Student: A single phenylalanine is the only aromatic residue in this site on a bacterial acylphosphatase, where strands lie beside a helix. What makes a nanobody suit that surface?

The target sequence: MKAFKGTVRGRVQGVGFRYSTRDVAIRLGLHGWVRNTPDGAVSVFAQGEEVAIDRFLEYLQEGPRVARVDAVMVDVVDIDLTLDRFEIR

The starting nanobody: QVQLQESGGGLVQAGGSLRLSCAASERISSFSAMGWFRQGPGKEREFAAAIHSPAVLFYYADSVKGRFTISRDNDKNTVYLQMNSLKPDDTAVYYCAATTYPPGLSSLAAPNFQYWGQGTQVTVSS

Predicted starting complex, target first:
Amino acid sequence: MKAFKGTVRGRVQGVGFRYSTRDVAIRLGLHGWVRNTPDGAVSVFAQGEEVAIDRFLEYLQEGPRVARVDAVMVDVVDIDLTLDRFEIR
Amino acid sequence: QVQLQESGGGLVQAGGSLRLSCAASERISSFSAMGWFRQGPGKEREFAAAIHSPAVLFYYADSVKGRFTISRDNDKNTVYLQMNSLKPDDTAVYYCAATTYPPGLSSLAAPNFQYWGQGTQVTVSS
């Protein structure tokens, strides 16, 4: 079981990024959250099985069709046992 | 034959900076990831930072976040590690590594990197 905290930069707000991210995370069985930041990025925390996490990172590099992802900063972190779903925040 | 050659190591005082370079013998865009590992005295080799291709996906170990910056220059076939605010605990041999395996958290472990440089010593004195 792996966890990461990511920061997604680019044209990523106002393009359905958070909703698309939650949908992908649910299909992959991941728990965590996604939110917009005041400086225009999307912040995400995800935890789950290694294969699912790797597939989720592949998704984050592209995002939904109308988004343009310029960079994804990934911090490898410990799992958070308090999380039991994937939420938009 | 893929060859990786590190440079830029040396002795620096705590709080100082160094920039490591890793020159590749092939186009760095052909790798899914390139990165840096380090091995301190009496310690196991550990992940420090990596960058993935074709998207710009940056990974950092928690111990170096905010102090180290990985970057690449495709025209020079070179990956860099800018190390700022160096601490004695950063003393290690730093290894450049590359892989064609798919990017992801599972690919950050040393066994998943196919190509390695010889290493460059970084020594941080107090």
């Amino acid at each position: 079981m792996k966890a990461f905290k990511g920061t997604v930069r680019g044209r990523v707000q106002g393009v359905g990024f958070r909703y698309s991210t939650r949908d992908v995370a649910i299909r992959l069985g991941l728990h965590g959250w996604v939110r917009n930041t005041p400086d225009g990025a999307v912040s995400v925390f995800a935890q789950g099985e290694e294969v699912a996490i790797d597939r989720f990172l592949e998704y984050l590099q592209e995002g939904p069709r109308v988004a343009r992802v310029d960079a994804v900063m990934v911090d490898v972190v410990d799992i958070d046992l308090t999380l039991d779903r994937f939420e938009i925040r | 034959q893929v060859q990786l050659q590190e440079s830029g190591g040396g002795l620096v005082q705590a709080g100082g900076s160094l920039r490591l370079s890793c020159a590749a013998s092939e186009r760095i865009s052909s790798f899914s990831a390139m990165g840096w590992f380090r091995q301190g005295p009496g310690k196991e080799r550990e992940f420090a930072a990596a960058i993935h291709s074709p998207a710009v996906l940056f990974y950092y170990a928690d111990s170096v976040k905010g102090r180290f910056t990985i970057s690449r220059d495709n025209d020079k076939n070179t990956v860099y590690l800018q190390m700022n605010s160096l601490k004695p605990d950063d003393t290690a041999v730093y290894y450049c590594a590359a892989t064609t395996y798919p990017p992801g958290l599972s690919s950050l472990a040393a066994p998943n990197f196919q190509y390695w440089g010889q290493g460059t010593q970084v020594t941080v004195s107090s």

Tutor: All structures and binding outcomes here are computed, not measured. Numbering runs sequentially along each chain, without an antibody scheme, and mutations are always in the binder. The starting design has no reliably predicted pose.

Student: Is P103T, in CDR3, predicted to help or harm the complex?

Tutor: Neither; it is roughly neutral. Threonine frees the backbone from proline's ring, but the pose remains uncertain, so we keep the starting design.

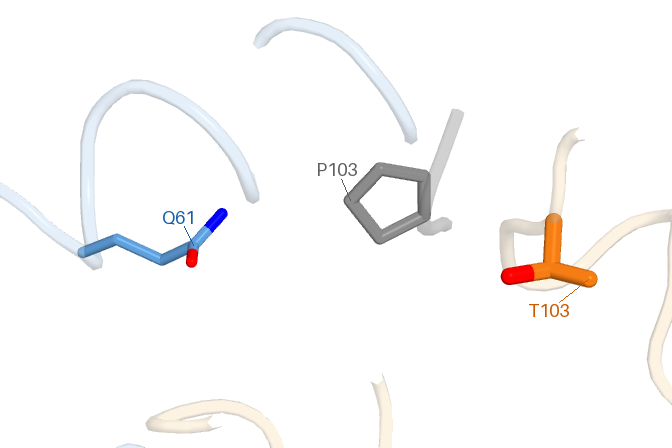
P103T near target Q61, with the old side chain gray, the new one orange and target residues blue. Only one of the repeated predictions is pictured each time, with dashes for its possible hydrogen bonds; the text counts only contacts that most of the models share.

Student: I'm deciding whether to order A55L/F58M, in CDR2. Should it bind better or worse?

Tutor: Worse, by prediction. Neither design has a dependable pose, so contacts cannot explain the drop.

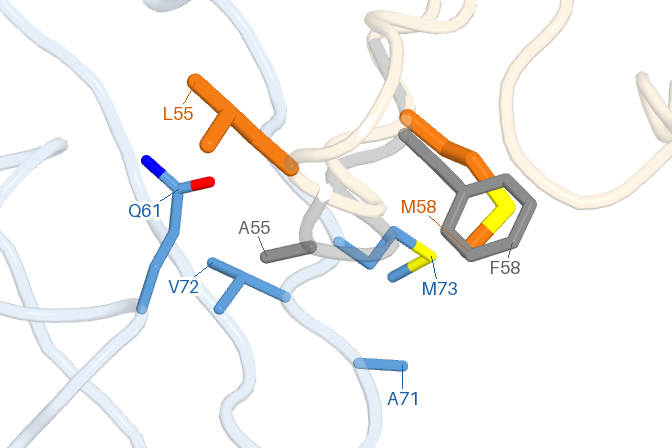
A55L/F58M with target Q61, A71, V72 and M73.

Student: After L57I, also in CDR2, does the modelled binder attach better?

Tutor: No, about as before. Moving the side chain's branch point leaves the pose unresolved, and the mutation is dropped.

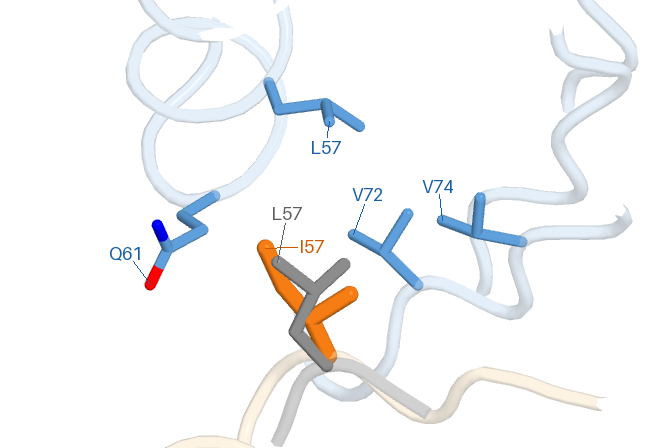
Binder L57I with target L57, Q61, V72 and V74.

Student: Is P103V expected to hold the target more firmly?

Tutor: Yes, and it becomes the current lead. A pose now emerges, with CDR2 along a target strand and CDR3 against the helix. V103 makes no consistent contact itself. Since the similarly shaped threonine does not help, valine's nonpolar character may matter to the loop.

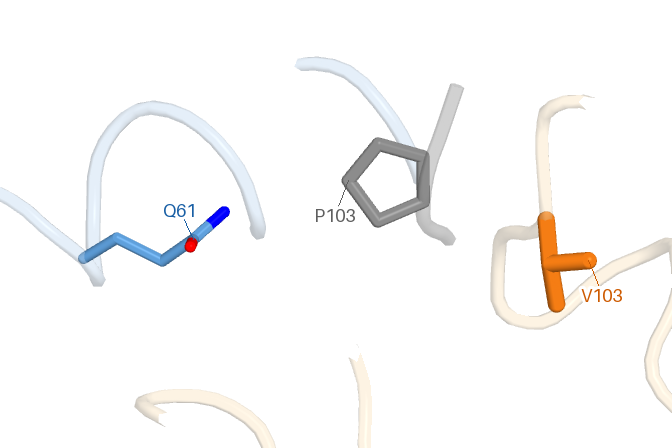
P103V with target Q61.

Student: True or false: V56H/L105A strengthens predicted binding.

Tutor: False; it gets far weaker and the pose becomes unreliable. In the lead, binder V56 rests against target Q61 and A71 and shares a backbone hydrogen bond with V72. Binder L105 nestles among target F4, I53 and V76, its backbone bonding to D54. Alanine probably underfills that hydrophobic patch, though histidine may share the blame.

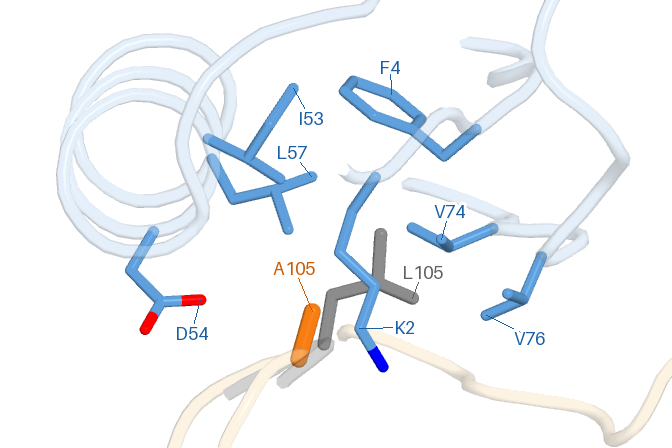
L105A with target F4, I53, D54 and V76.

Student: Does L57Q/G104E help or harm in the model?

Tutor: It harms greatly, leaving no credible pose. Binder L57 lies against target Q61 and V72, while binder G104 grazes target D54. A polar glutamine may suit that packing poorly, and glutamate could repel the aspartate.

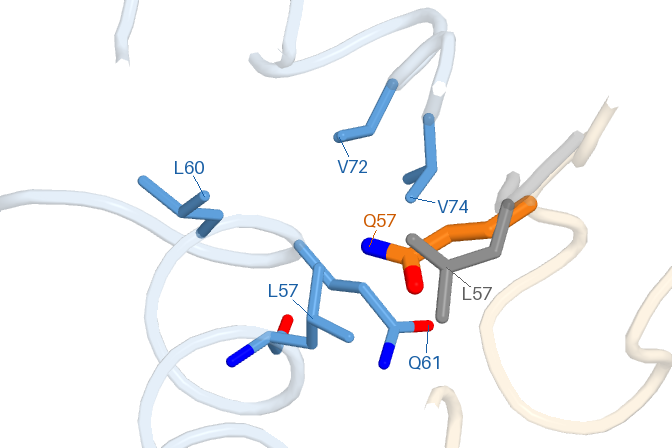
Binder L57Q overlaid on the lead's pose, with target L57, Q61 and V72.

Student: Should I expect better or worse binding from S106T, in CDR3?

Tutor: Worse, and the predicted pose is no longer secure. Binder S106 sits against target E50 and hydrogen-bonds to D54. Threonine keeps the hydroxyl, so its extra methyl may crowd the spot or disturb the loop.

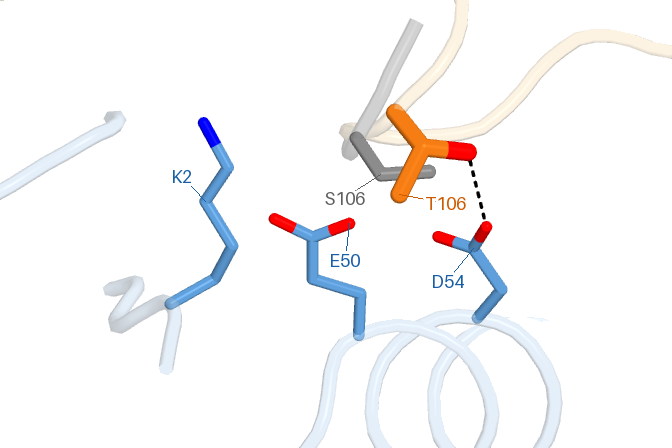
S106T with target E50 and D54.

Student: Is the binder predicted to attach better after Y59E, in CDR2?

Tutor: No, far less well, with no settled pose. Binder Y59 covers target V74, and putting a charge against that nonpolar side chain is probably costly.

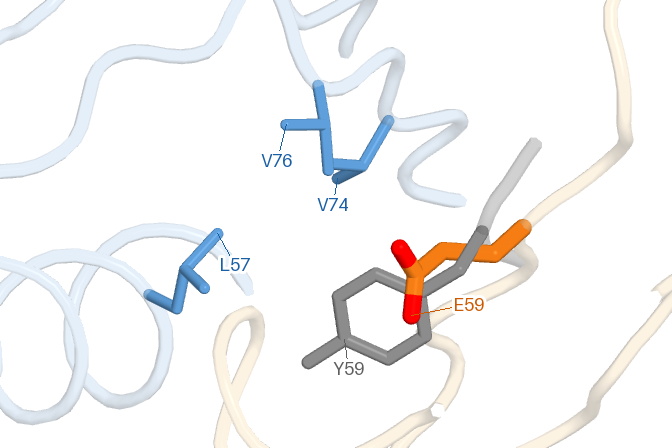
Y59E with target L57, V74 and V76.

Student: Does P54M/V56K give a firmer computed grip?

Tutor: Yes, much firmer, and this variant is now the current lead. Binder K56 keeps valine's backbone bond to target V72, trades its packing on Q61 and A71 for D70, and adds hydrogen bonds with Q61 and the V69 backbone. Lysine's length and polar tip plausibly help. Position 54 has no lasting contact before or after, but losing proline could affect the loop, so neither mutation earns sole credit.

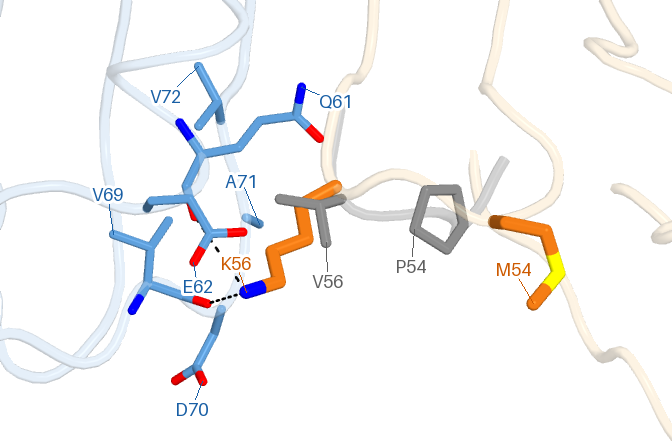
P54M/V56K with target Q61, V69, D70 and V72.

Student: True or false: L57G/S106K improves modelled binding.

Tutor: False; it falls sharply and the pose becomes doubtful. Glycine removes the side chain that meets target L57, Q61 and V72. Lysine might seem suited to target E50, beside binder S106, but could be too bulky there.

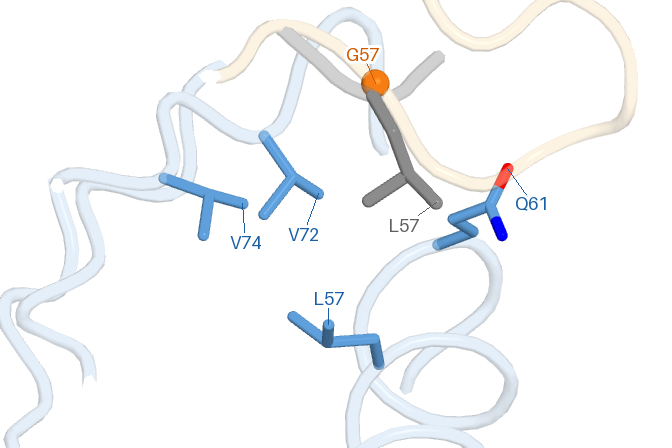
Binder L57G overlaid on the lead's pose, with target L57, Q61 and V72.

Student: Is Y59S/L105I predicted to be helpful or harmful?

Tutor: Very harmful, with no trustworthy pose. Serine offers little to cover target V74, and isoleucine may fit target F4, I53 and V76 less well than leucine. Either could be responsible.

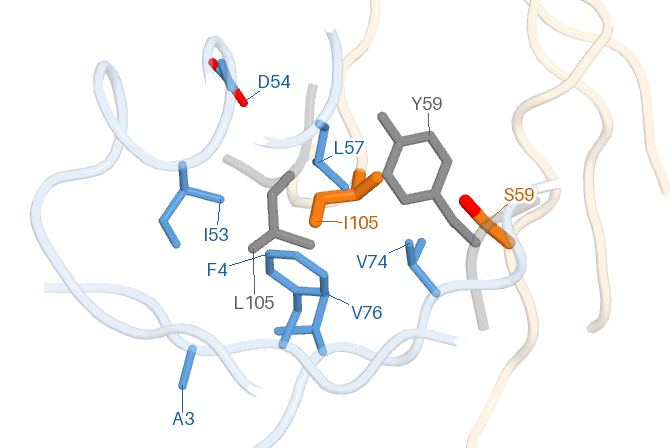
Y59S/L105I with target F4, I53, V74 and V76.

Student: If I order L57A/F58W, is better or worse binding predicted?

Tutor: Far worse. Binder A57 only brushes target Q61 and V72 and loses target L57. Binder W58 retains phenylalanine's backbone bonds to target V72 and V74 and its contact with A71, but loses M73. Binder S106 gains hydrogen bonds to target D54, apparently too little to offset the lost packing.

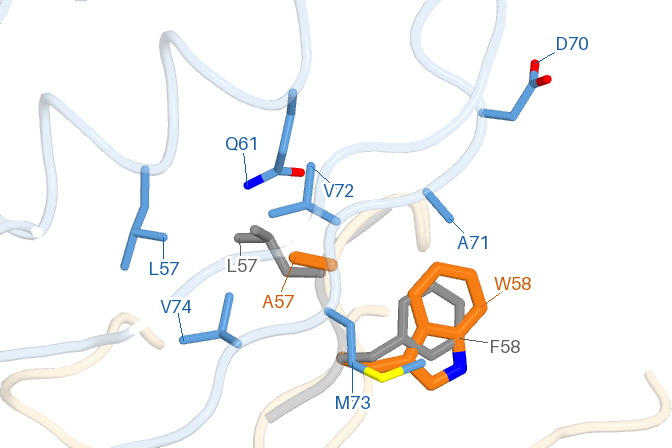
Binder L57A/F58W with target L57, Q61, A71, V72 and M73.

Student: Does K56R/F58I make the modelled binder attach better?

Tutor: No, much less well. Binder R56 keeps lysine's contacts and adds more, including a salt bridge with target E62. Binder I58 keeps its backbone bonds but no longer touches target A71 or M73. The contacts do not clearly explain so large a fall, and a new salt bridge evidently guarantees nothing.

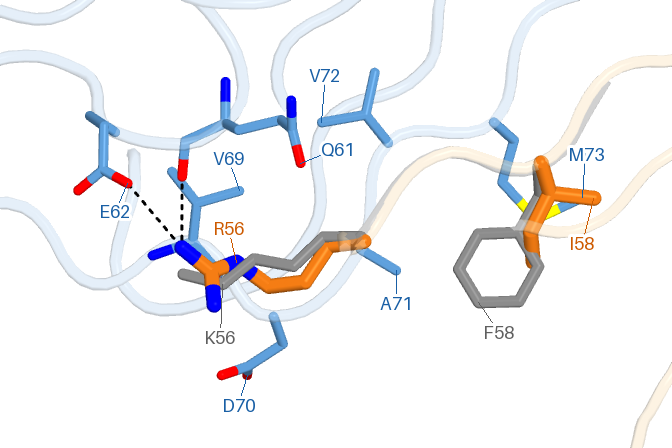
K56R/F58I with target E62, V69, A71 and M73.

Student: With H52N/Y59I, both in CDR2, is the target predicted to be held more firmly?

Tutor: Yes, far more firmly, making this the current lead. Binder N52 hydrogen-bonds to target Q61, whereas histidine has no stable contact. Binder I59 still covers target V74, suggesting that a nonpolar side chain suffices without a ring. Binder S106 gains bonds to target D54, while binder K56 loses its backbone's bond to target Q61 and the two L57 residues part. The credit belongs to the pair.

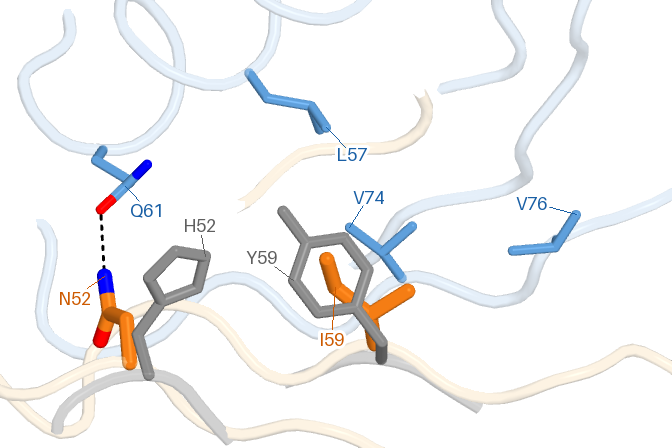
H52N/Y59I with target L57, Q61, V74 and V76.

Student: True or false: L105R/S106N strengthens computed binding.

Tutor: False; it weakens greatly and no convincing pose remains. Arginine brings charge to the hydrophobic patch at target F4, I53 and V76, and asparagine may not reproduce serine's bonds to target D54.

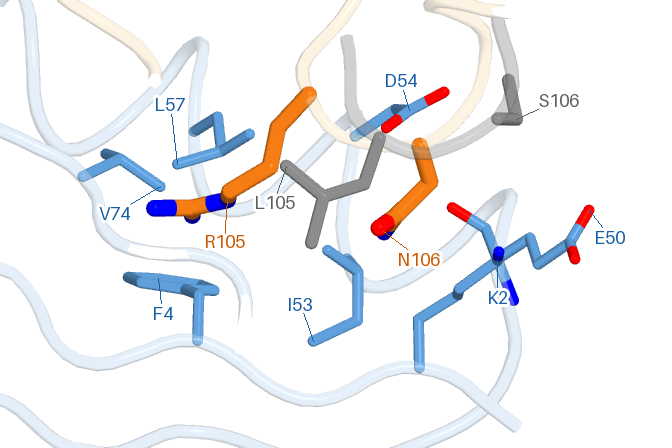
L105R/S106N overlaid on the lead's pose, with target F4, E50, I53 and D54.

Student: Do the predictions call F58M/G104K helpful or harmful?

Tutor: Harmful. Binder M58 keeps the backbone bonds but gives up target A71 and M73. Binder K104 presses against target D54, which glycine only skims, without forming a salt bridge. Binder L105 gains target L57, but framework Y60 loses target M73. The two mutations' effects cannot be separated.

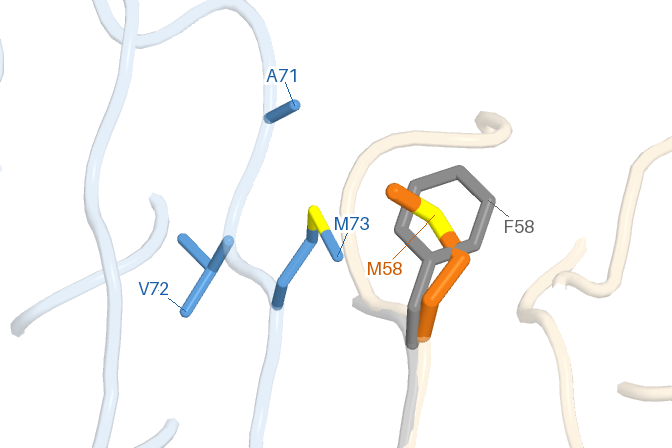
F58M with target A71, V72 and M73.

Student: Is G104A expected to bind better or worse?

Tutor: Worse. Alanine adds packing against target D54, and binder K56 against target Q61, but binder L105 loses target V76 and binder Y60 loses target M73. Even a methyl seems to shift the fit, so glycine's smallness or flexibility probably matters.

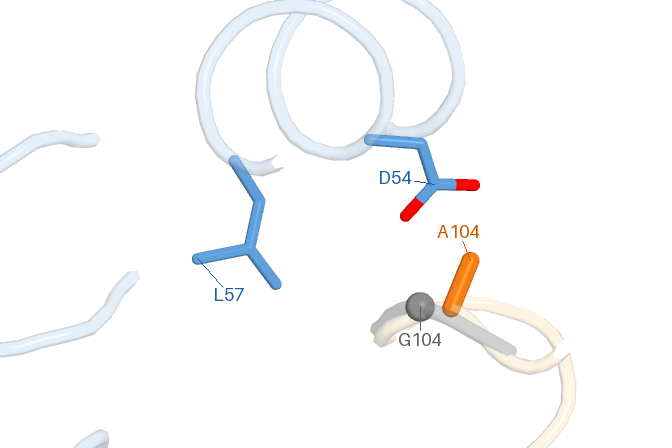
G104A with target D54 and L57.

Student: After F58L, is attachment predicted to improve?

Tutor: No, it stays about the same, so phenylalanine remains. Leucine preserves the backbone bonds to target V72 and V74 while losing A71 and M73. That side-chain packing therefore looks dispensable, and its loss alone is unlikely to explain the isoleucine and methionine variants.

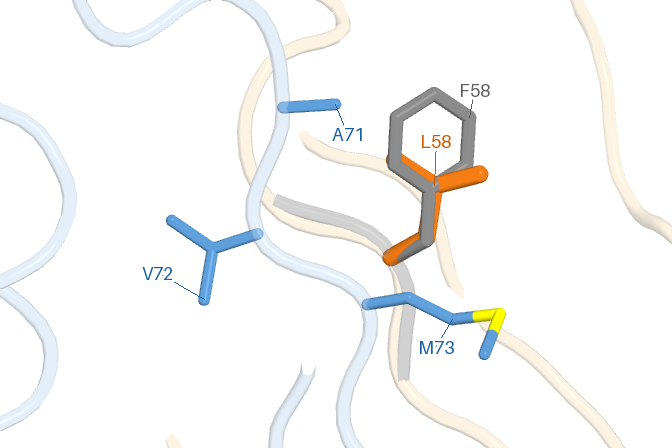
F58L with target A71, V72 and M73.

Student: Which design is best overall, and what does this target want?

Tutor: H52N/P54M/V56K/Y59I/P103V, with a confidently modelled interface and far better predicted binding than the start.

Its sequence: QVQLQESGGGLVQAGGSLRLSCAASERISSFSAMGWFRQGPGKEREFAAAINSMAKLFIYADSVKGRFTISRDNDKNTVYLQMNSLKPDDTAVYYCAATTYPVGLSSLAAPNFQYWGQGTQVTVSS

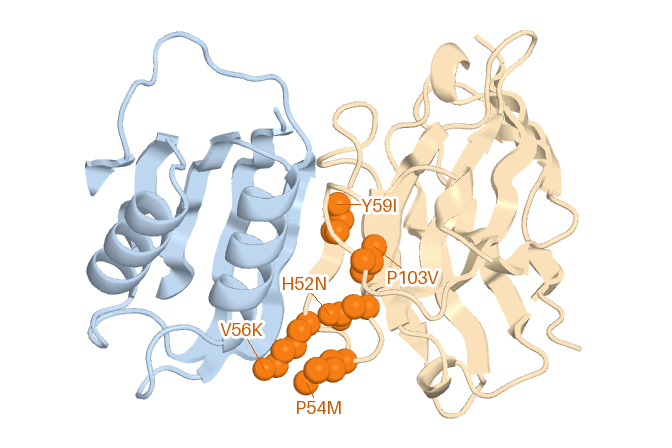
The final complex, with the target pale blue, the binder pale orange and side chains that differ from the start as orange spheres.

Tutor: The predictions favor strand pairing, with the backbones of binder K56, F58 and Y60 bonding to target V72, V74 and V76. Along that strand they favor binder leucine at 57, phenylalanine or leucine at 58, and a nonpolar residue such as isoleucine at 59 over target V74. Binder N52 and K56 supply hydrogen bonds around target Q61 and V69, though each arrives with a second mutation.

In CDR3, they favor valine at 103, glycine at 104, leucine at 105 against target F4, I53 and V76, and serine at 106 bonding to target D54. They disfavor charge at binder 59 and larger side chains at 104 or 106. Shrinking binder L57 or L105, or making either polar, also looks risky, although that evidence comes from paired mutations.